Changes to a minibinder against a staphylococcal MutT/nudix family protein

Target, a MutT/nudix family protein from Staphylococcus: MNQPKVQVSCVLKDDNRVLMIRRVKKKAHTYMQLIPAGGHVELGESLREAVVREMAEETGVQMIEPQLIGVITFISDVDGSHNVCFMHWSEAYTGNVETREPDKVVPEWTKRDELTTNVDIPFYYREFFKQYERNDNHFVNCTVKFIENGEINVFFD

Starting binder: MTEVELEVNPRAILEVFKEDLEASGSSIVTLKEYEDFSVTLTYDKEANNPKVIVEFKNPASKEEKKEGVKEAYKYLKKRLEEHDLGGVLTFPL

Predicted starting complex, target first:
């Protein structure tokens, strides 16, 4: 039985575009999909420290004042994983986007207005951002369940 | 006809089944046929979006839908593993 793990993610907006990462490692669940930059919170880190570090590691940029906008709890009956991911949004940064880990992730600007419709973005992220927009950018509490039969269920509180 | 759309990684699906789609010359390809249902790939060129559909030959109960979906994902997992993409279905986020 796995223990719940804490993760952070962030979407960085710059004008009419958002910075995402494309997962290029073949064994990743999200292989070749666009996802928010992020990763696990390390021992001793606040959520803000973790998300700033993860964005810098994956994209090279320094986020300024990322805003906590919600949480996605991922629960998988398929592999027993349980991840609580704190979702962030930022509109300010310094530095230049660069590929730091070319065998793992590639940063990619994509259209802001396609965040909820781009099929390369996983279904559960598209649903999360739809809910965030519907609720006038209020905090979103989301649960994603990966069911043993292969279904993926998305719930909002 | 009763249909259930599966949530899939579209790029991984295309990598595995692109040649099947191209060889068919159609936007719809039957990937696997079972006695009570089929697993079908559809491709929307404008959206660059492959969808995988479980199509039941007769009206299906809730339990029959769950079993068909389970079998379809089992099939997809096998095909993904053959292309070294098995991790796509085993490591959420």
């Amino acid at each position: 039985m796995n223990q719940p793990k804490v993760q952070v993610s962030c979407v960085l907006k710059d004008d009419n575009r958002v910075l995402m990462i494309r997962r290029v490692k073949k064994k990743a669940h999200t292989y070749m999909q666009l996802i928010p930059a992020g990763g696990h919170v390390e021992l001793g880190e606040s959520l803000r420290e973790a998300v700033v570090r993860e964005m810098a590691e994956e994209t090279g940029v320094q986020m300024i004042e990322p805003q906590l906008i919600g949480v996605i709890t991922f629960i998988s009956d398929v592999d027993g994983s349980h991840n609580v991911c704190f979702m962030h949004w930022s509109e300010a940064y310094t530095g230049n986007v660069e590929t730091r880990e070319p065998d793992k992730v590639v940063p990619e600007w994509t259209k802001r207005d396609e965040l909820t419709t781009n099929v390369d973005i996983p279904f559960y992220y598209r649903e999360f951002f739809k809910q965030y927009e519907r609720n006038d950018n209020h905090f979103v509490n989301c649960t994603v369940k990966f069911i043993e039969n292969g279904e993926i269920n998305v719930f909002f509180d | 006809m009763t249909e259930v759309e599966l949530e899939v990684n579209p790029r991984a699906i295309l990598e595995v089944f692109k040649e099947d789609l191209e060889a068919s010359g159609s936007s719809i390809v039957t990937l696997k046929e079972y006695e009570d249902f089929s697993v079908t790939l559809t491709y929307d060129k404008e959206a660059n979006n492959p969808k995988v559909i479980v199509e039941f030959k007769n009206p299906a109960s809730k339990e029959e839908k769950k079993e068909g979906v389970k079998e379809a994902y089992k099939y997809l997992k096998k095909r993904l593993e053959e292309h070294d993409l098995g991790g796509v279905l085993t490591f959420p986020l």

All structures and binding outcomes here are computed predictions, and none has been measured.

1. E7G+G87A is far less likely to bind, by the model, than the starting binder, which serves as the reference. In the reference, binder Glu7 rests against target Phe123, while binder Gly87 grazes target Lys27, Ala28 and His29. The mutant cannot be placed reliably. Losing the Phe123 contact or crowding the loop at 87 could be responsible.

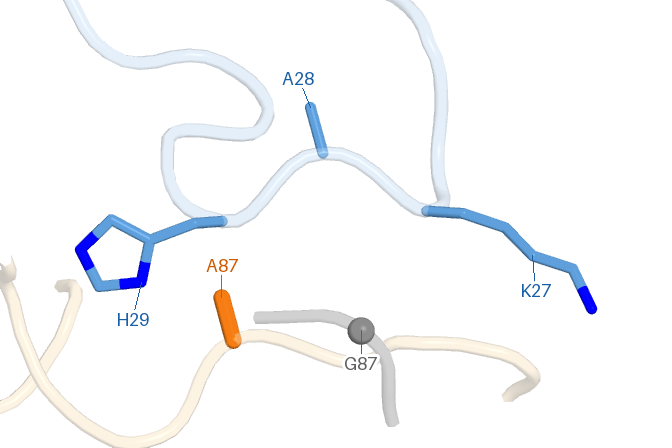
G87A laid onto the reference pose near target Lys27, Ala28 and His29, with the old side chain gray, the new one orange and target residues blue. Throughout, dashed lines are the polar contacts of just the one model drawn; the text goes by what most predictions agree on, which may be fewer bonds.

2. R11Y+D84S+L89A sharply lowers the predicted chance of binding and yields no dependable pose. In the reference, binder Arg11 lies against target Met32 and pairs with Asp120, and binder Asp84 pairs with target Lys27. Neutral replacements cannot keep these salt bridges, though the trimming of binder Leu89, which only brushes target Val78, may also matter.

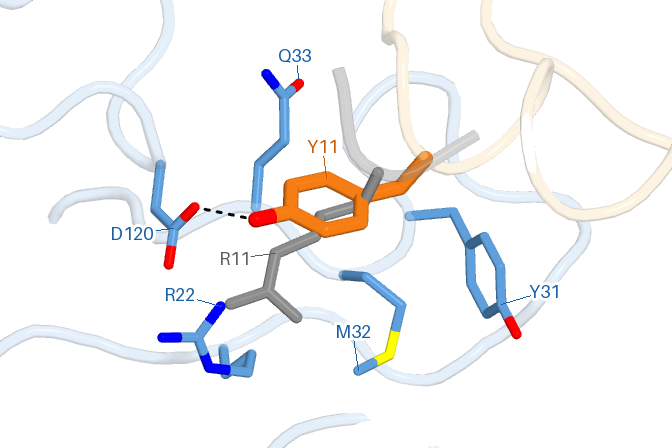
R11Y with target Arg22, Tyr31, Met32, Gln33 and Asp120.

3. E7K+H83R leaves the modelled likelihood of binding about the same, and the reference stays. The binder's Lys7 leans on target Phe123 as glutamate did, suggesting that this contact depends more on a long side chain than on charge. Its Arg83 keeps the hydrogen bond to target Lys26, which comes from the binder's backbone.

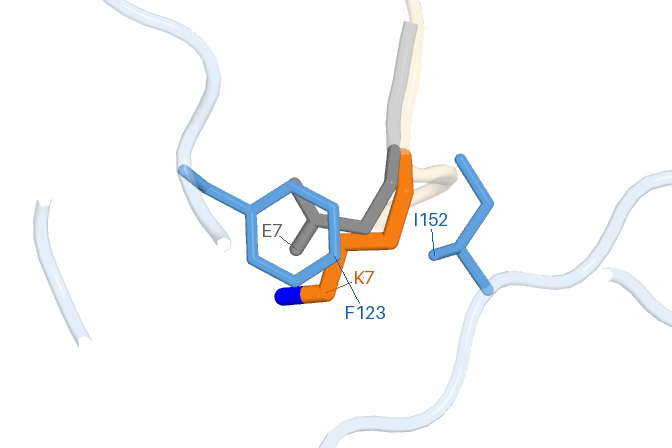
E7K with target Phe123 and Ile152.

4. E15H+G87T is less likely to bind, by the model, and its placement is uncertain. Binder Glu15 had a salt bridge to target Lys26 and a hydrogen bond to Tyr31, and histidine lacks the negative charge for the former. Threonine also adds a branched side chain at binder position 87, so either change could be at fault.

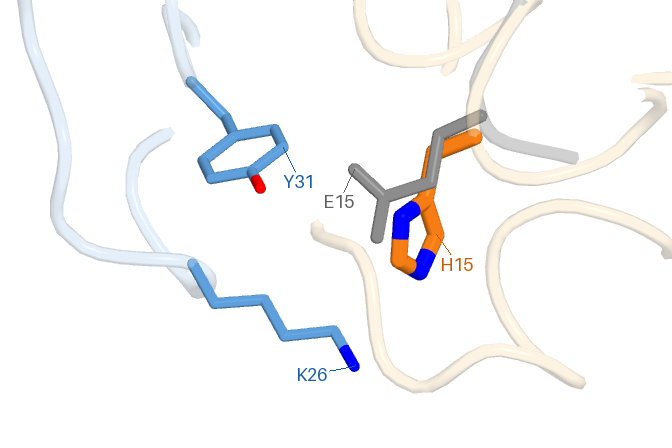
E15H with target Lys26 and Tyr31.

5. With E81K+L89Q+P92F, predicted binding becomes far more likely, and this mutant becomes the reference. The pose shifts, and the binder's tail, little engaged before, settles onto the target. Its Gln89 lies against target His29 and Phe146 and hydrogen-bonds to Tyr124 and the His29 backbone. Its Phe92 covers target Asn149, Gly150 and Glu151, forming backbone hydrogen bonds with Gly150 and Ile152 that proline, lacking an amide hydrogen, could not fully supply. Binder Val88, Phe91 and Leu93 gain contacts with target Tyr31, Ile152 and Phe123, respectively. Position 81 stays off the interface, so the tail changes probably drive the gain.

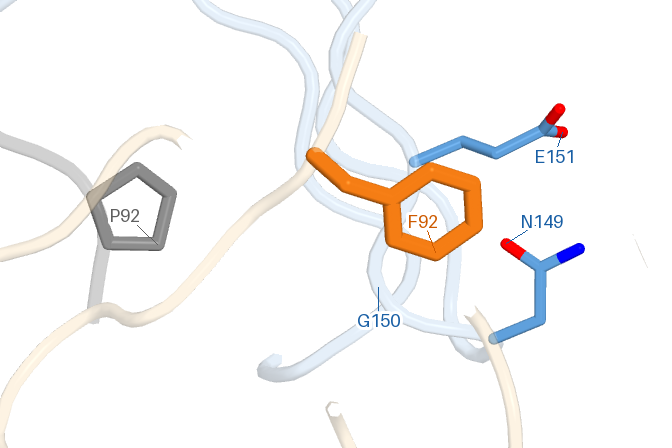
P92F with target Asn149, Gly150 and Glu151, the old binder laid onto the new pose.

6. The model rates N9Y+K66Y far less likely to bind and finds no convincing pose. Binder Asn9 had fitted against target Gln33 and hydrogen-bonded to the Tyr31 backbone, a site that may not accommodate a large ring. Binder Lys66 had only skimmed target Glu151, but its change cannot be excluded as a cause.

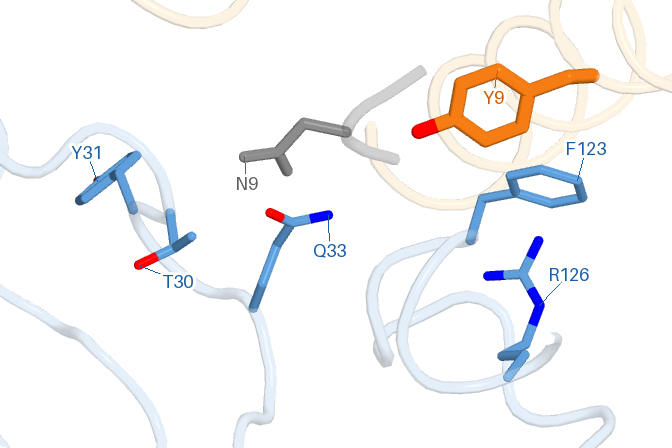
N9Y laid onto the reference pose near target Thr30, Tyr31, Gln33, Phe123 and Arg126.

7. K70I+D84G is more likely to bind, by the model, and is carried forward as the reference. Binder Ile70 meets target Asn149 as lysine did, with a less flexible, uncharged side chain. Binder Gly84 gives up the salt bridge to target Lys27 and only grazes Lys26, so that bridge appears dispensable. The contacts do not explain the gain.

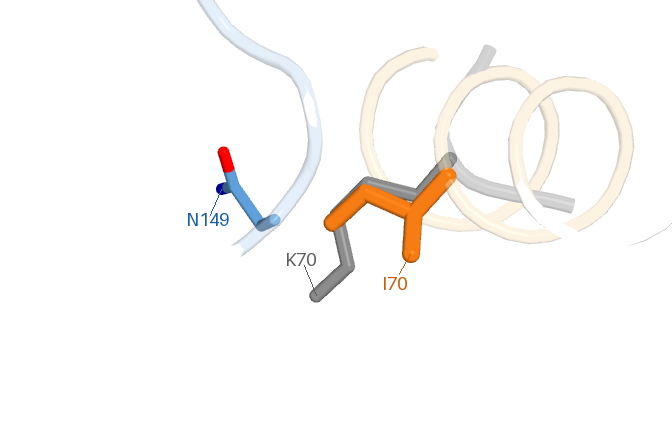
K70I with target Asn149.

8. Y73H+F92I raises the predicted chance of binding and becomes the reference. Both smaller binder residues let go of target Asn149 but stay against Gly150, and Ile92 keeps the Glu151 contact and the backbone bonds to Gly150 and Ile152. Binder Lys66 loses a salt bridge to target Glu151, and binder Phe91 leaves target Phe123. Less bulk may fit this target loop better, although neither change is tested alone.

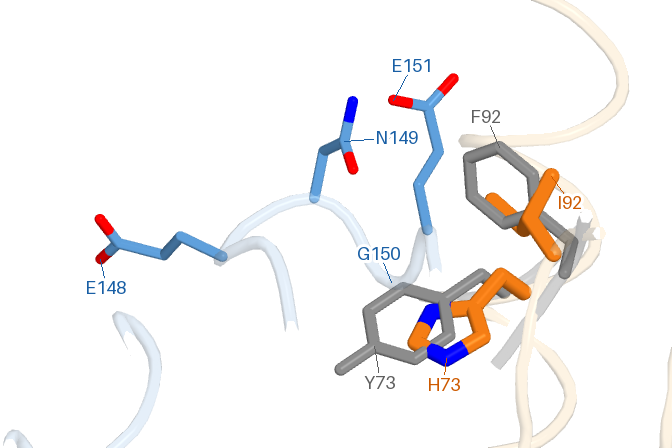
F92I and Y73H with target Glu148, Asn149, Gly150 and Glu151.

9. For E7D+L85A, modelled binding is far less likely. In the reference, binder Glu7 both touches target Phe123 and pairs with Arg126, whereas the shorter aspartate keeps only the salt bridge. Binder Ala85 still meets target Lys26 and Tyr31, but the pose shifts. Binder Glu15 loses its bonds to both, binder Val88 leaves Tyr31, and binder Arg11 approaches the like-charged target Arg22. Leucine's bulk may have helped hold this patch in position.

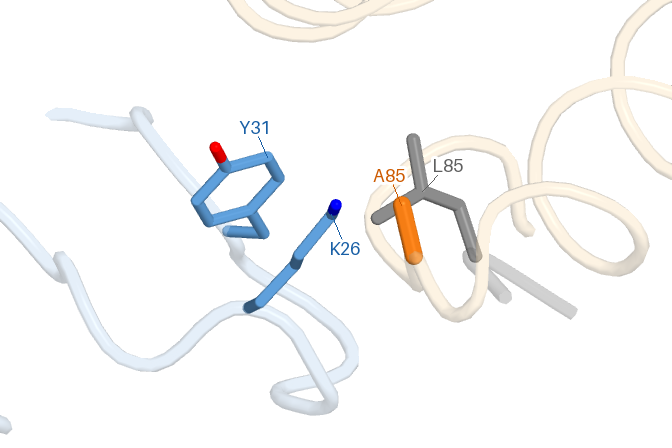
L85A with target Lys26 and Tyr31.

10. E3K+I70K+I92F is less likely to bind than the reference, by the model. Binder position 3 has no stable target contact, Lys70 still meets target Asn149, and Phe92 regains Asn149 while keeping its backbone bonds. Binder Phe91 trades target Tyr124 for Phe123, and binder Arg11 again nears target Arg22. Undoing earlier changes this way suggests that isoleucine helps at 70, 92 or both.

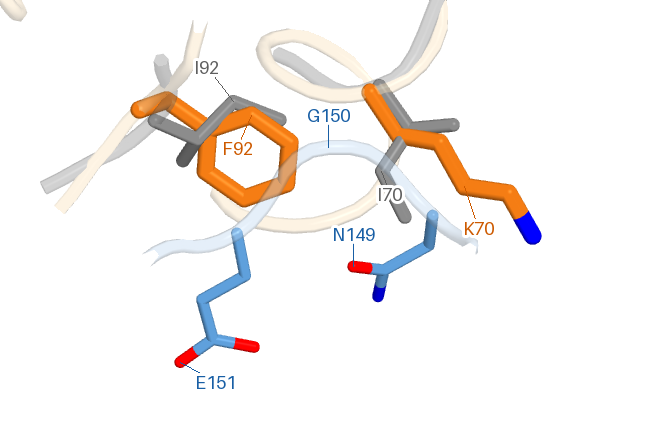
I92F and I70K with target Asn149, Gly150 and Glu151.

11. E7Q+L85F makes binding far less likely in the model, with no trustworthy pose. Glutamine keeps the length of binder Glu7 but lacks the charge to pair with target Arg126. A rigid ring may also fit poorly where binder Leu85 lay against target Lys26 and Tyr31.

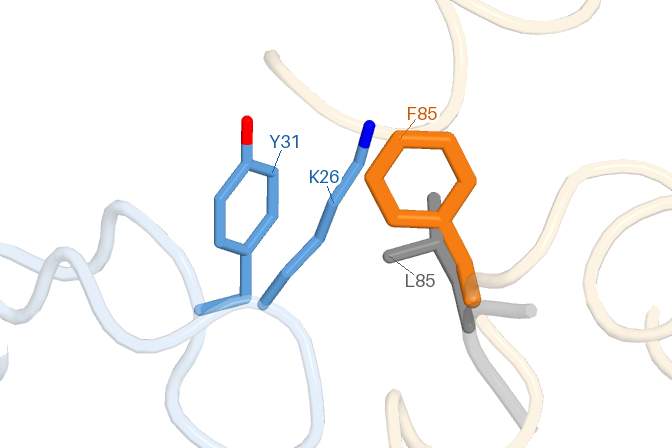
L85F with target Lys26 and Tyr31.

12. E7W+H83Q+L85F is also predicted to be far less likely to bind, and the complex is poorly defined. Binder His83 had no lasting target contact in the reference. As in the previous mutant, binder position 7 loses its acid and 85 gains a ring, so their effects remain entangled.

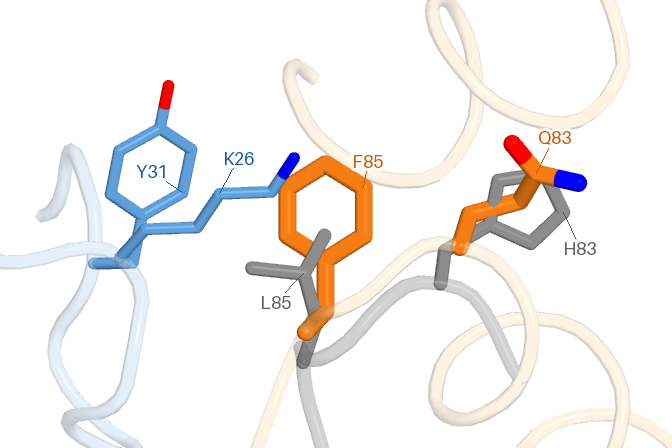
L85F and H83Q with target Lys26 and Tyr31.

13. The modelled chance of binding falls with N49R+F91A. Binder Arg49 touches target Val119 just as asparagine did. Binder Phe91 had nestled among target Tyr124, Phe146 and Ile152, and alanine reaches only Ile152. Lost aromatic packing is the likely cost, even though binder Gln89 picks up Phe146. Binder Arg11 also moves against target Arg22.

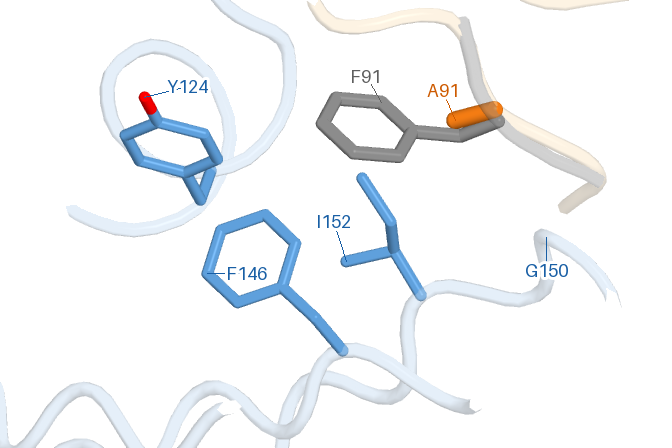
F91A with target Tyr124, Phe146, Gly150 and Ile152.

14. E7D+P10S is far less likely to bind, by the model. The binder's Asp7 again keeps target Arg126 but misses Phe123, and its Ser10 loses proline's contact with target Val119. Farther away, binder Ile70 and His73 lift off target Asn149 and Gly150, although binder Lys66 regains target Glu151. Both changes remove nonpolar contact, which may loosen the whole fit.

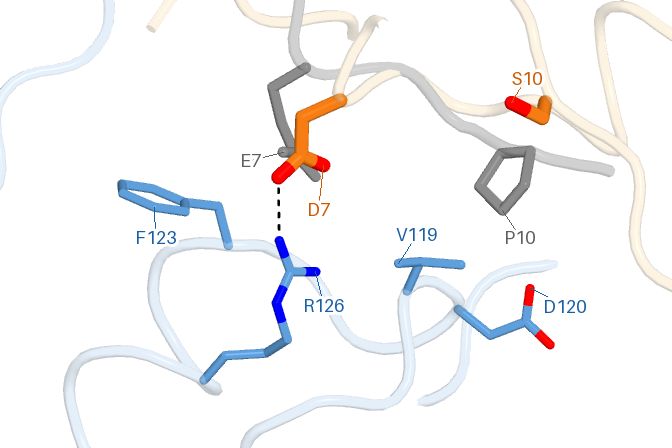
E7D and P10S with target Val119, Asp120, Phe123 and Arg126.

15. E15D+I70V+L93Y brings a large drop in the predicted likelihood of binding. Binder Asp15 still hydrogen-bonds to target Tyr31 but no longer pairs with Lys26, and binder Val70 scarcely reaches target Asn149. Binder Tyr93 adds target Ile152 to the existing Phe123 contact. The shortened side chains plausibly explain the drop, though the tyrosine could contribute.

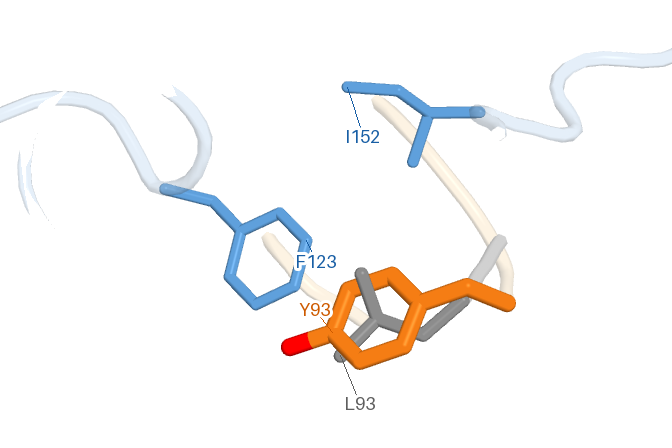
L93Y with target Phe123 and Ile152.

16. By the model, T40I+G87E is far less likely to bind. Binder position 40 stays off the interface, while Glu87 presses on target Lys27 where glycine only grazed Ala28 and His29. Binder Asn9 leaves target Gln33, binder His73 leaves target Gly150, and binder Gln89 loses its bond to target Tyr124. The loop may need glycine's flexibility, though an effect of Ile40 on the binder's fold is possible.

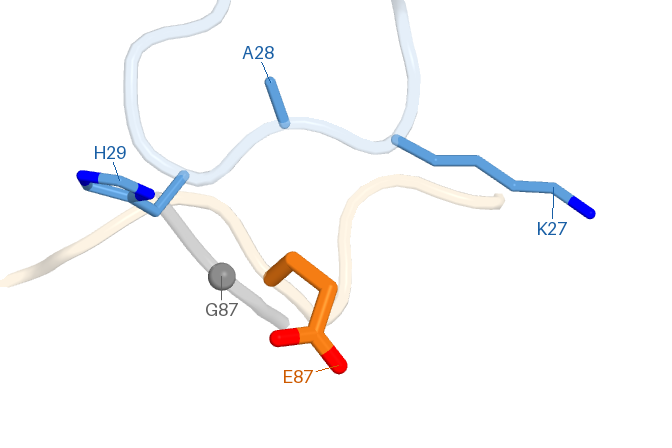
G87E with target Lys27, Ala28 and His29.

17. H73L+I92T leaves the binder far less likely to bind in the model. Its Leu73 still meets target Gly150, and its Thr92 keeps the backbone bonds and the Glu151 contact but no longer packs against Gly150. Binder Gln89 loses its hydrogen bonds to target His29 and Tyr124, and binder Phe91 also leaves Tyr124. A restored salt bridge from binder Lys66 to target Glu151 apparently cannot offset the loosened tail.

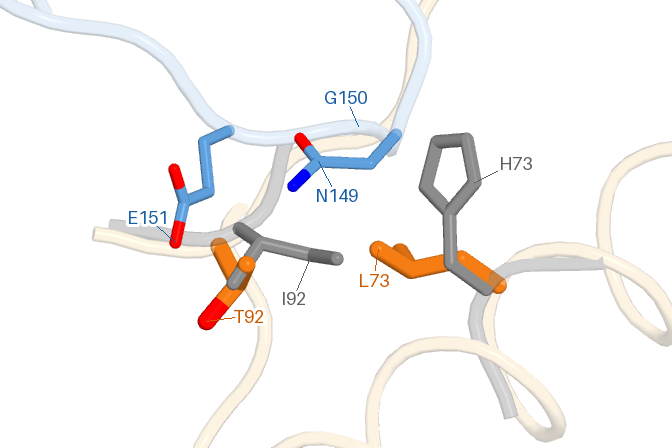
I92T and H73L with target Asn149, Gly150 and Glu151.

18. P10M+I92E is predicted to be far less likely to bind and has no reliable placement. Methionine replaces the rigid binder proline that touched target Val119. Glutamate at binder position 92 would put a negative charge beside target Glu151, a plausible source of repulsion.

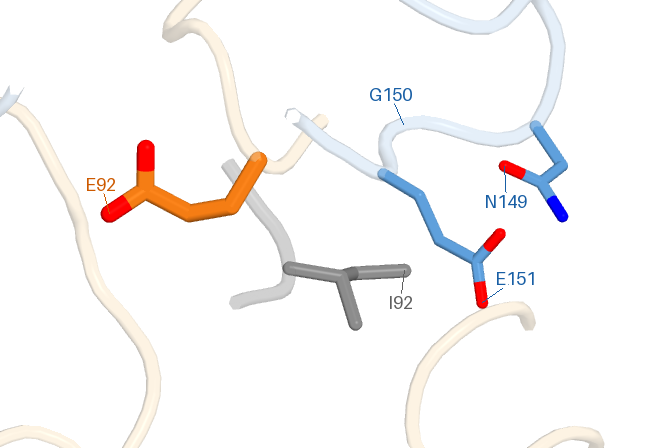
I92E laid onto the reference pose near target Asn149, Gly150 and Glu151.

The best design is mutant 8, which carries K70I+Y73H+E81K+D84G+L89Q+P92I relative to the start. It has a confidently predicted interface and is far more likely to bind, by the model, than the starting binder.

Final binder: MTEVELEVNPRAILEVFKEDLEASGSSIVTLKEYEDFSVTLTYDKEANNPKVIVEFKNPASKEEKKEGVIEAHKYLKKRLKEHGLGGVQTFIL

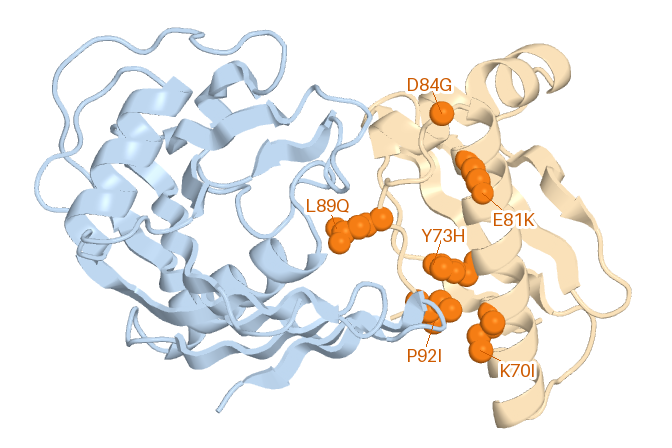
The final complex, with the target pale blue, the binder pale orange and side chains that differ from the start as orange spheres.

The predictions favor a binder whose tail lies closely along this target. That means Gln89 bonding to target His29 and Tyr124, an aromatic residue at 91 against target Tyr124, Phe146 and Ile152, and a hydrophobic residue at 92, preferably isoleucine, whose backbone pairs with target Gly150 and Ile152. Binder Ile70 and His73 support the tail at target Asn149 and Gly150.

Elsewhere, the model favors a long side chain at binder position 7, with glutamate reaching both target Phe123 and Arg126. It also favors keeping Asn9 at the target's Tyr31 backbone, Pro10 on its Val119, Arg11 paired with its Asp120, and Glu15 and Leu85 against its Lys26 and Tyr31. The changes to avoid are shortening the acids at binder positions 7 and 15, adding a side chain at 87, placing rings at 9, 11 or 85, trimming 85 or 91, and making 92 polar or acidic. Because every mutant combines changes, these preferences for single positions remain inferences.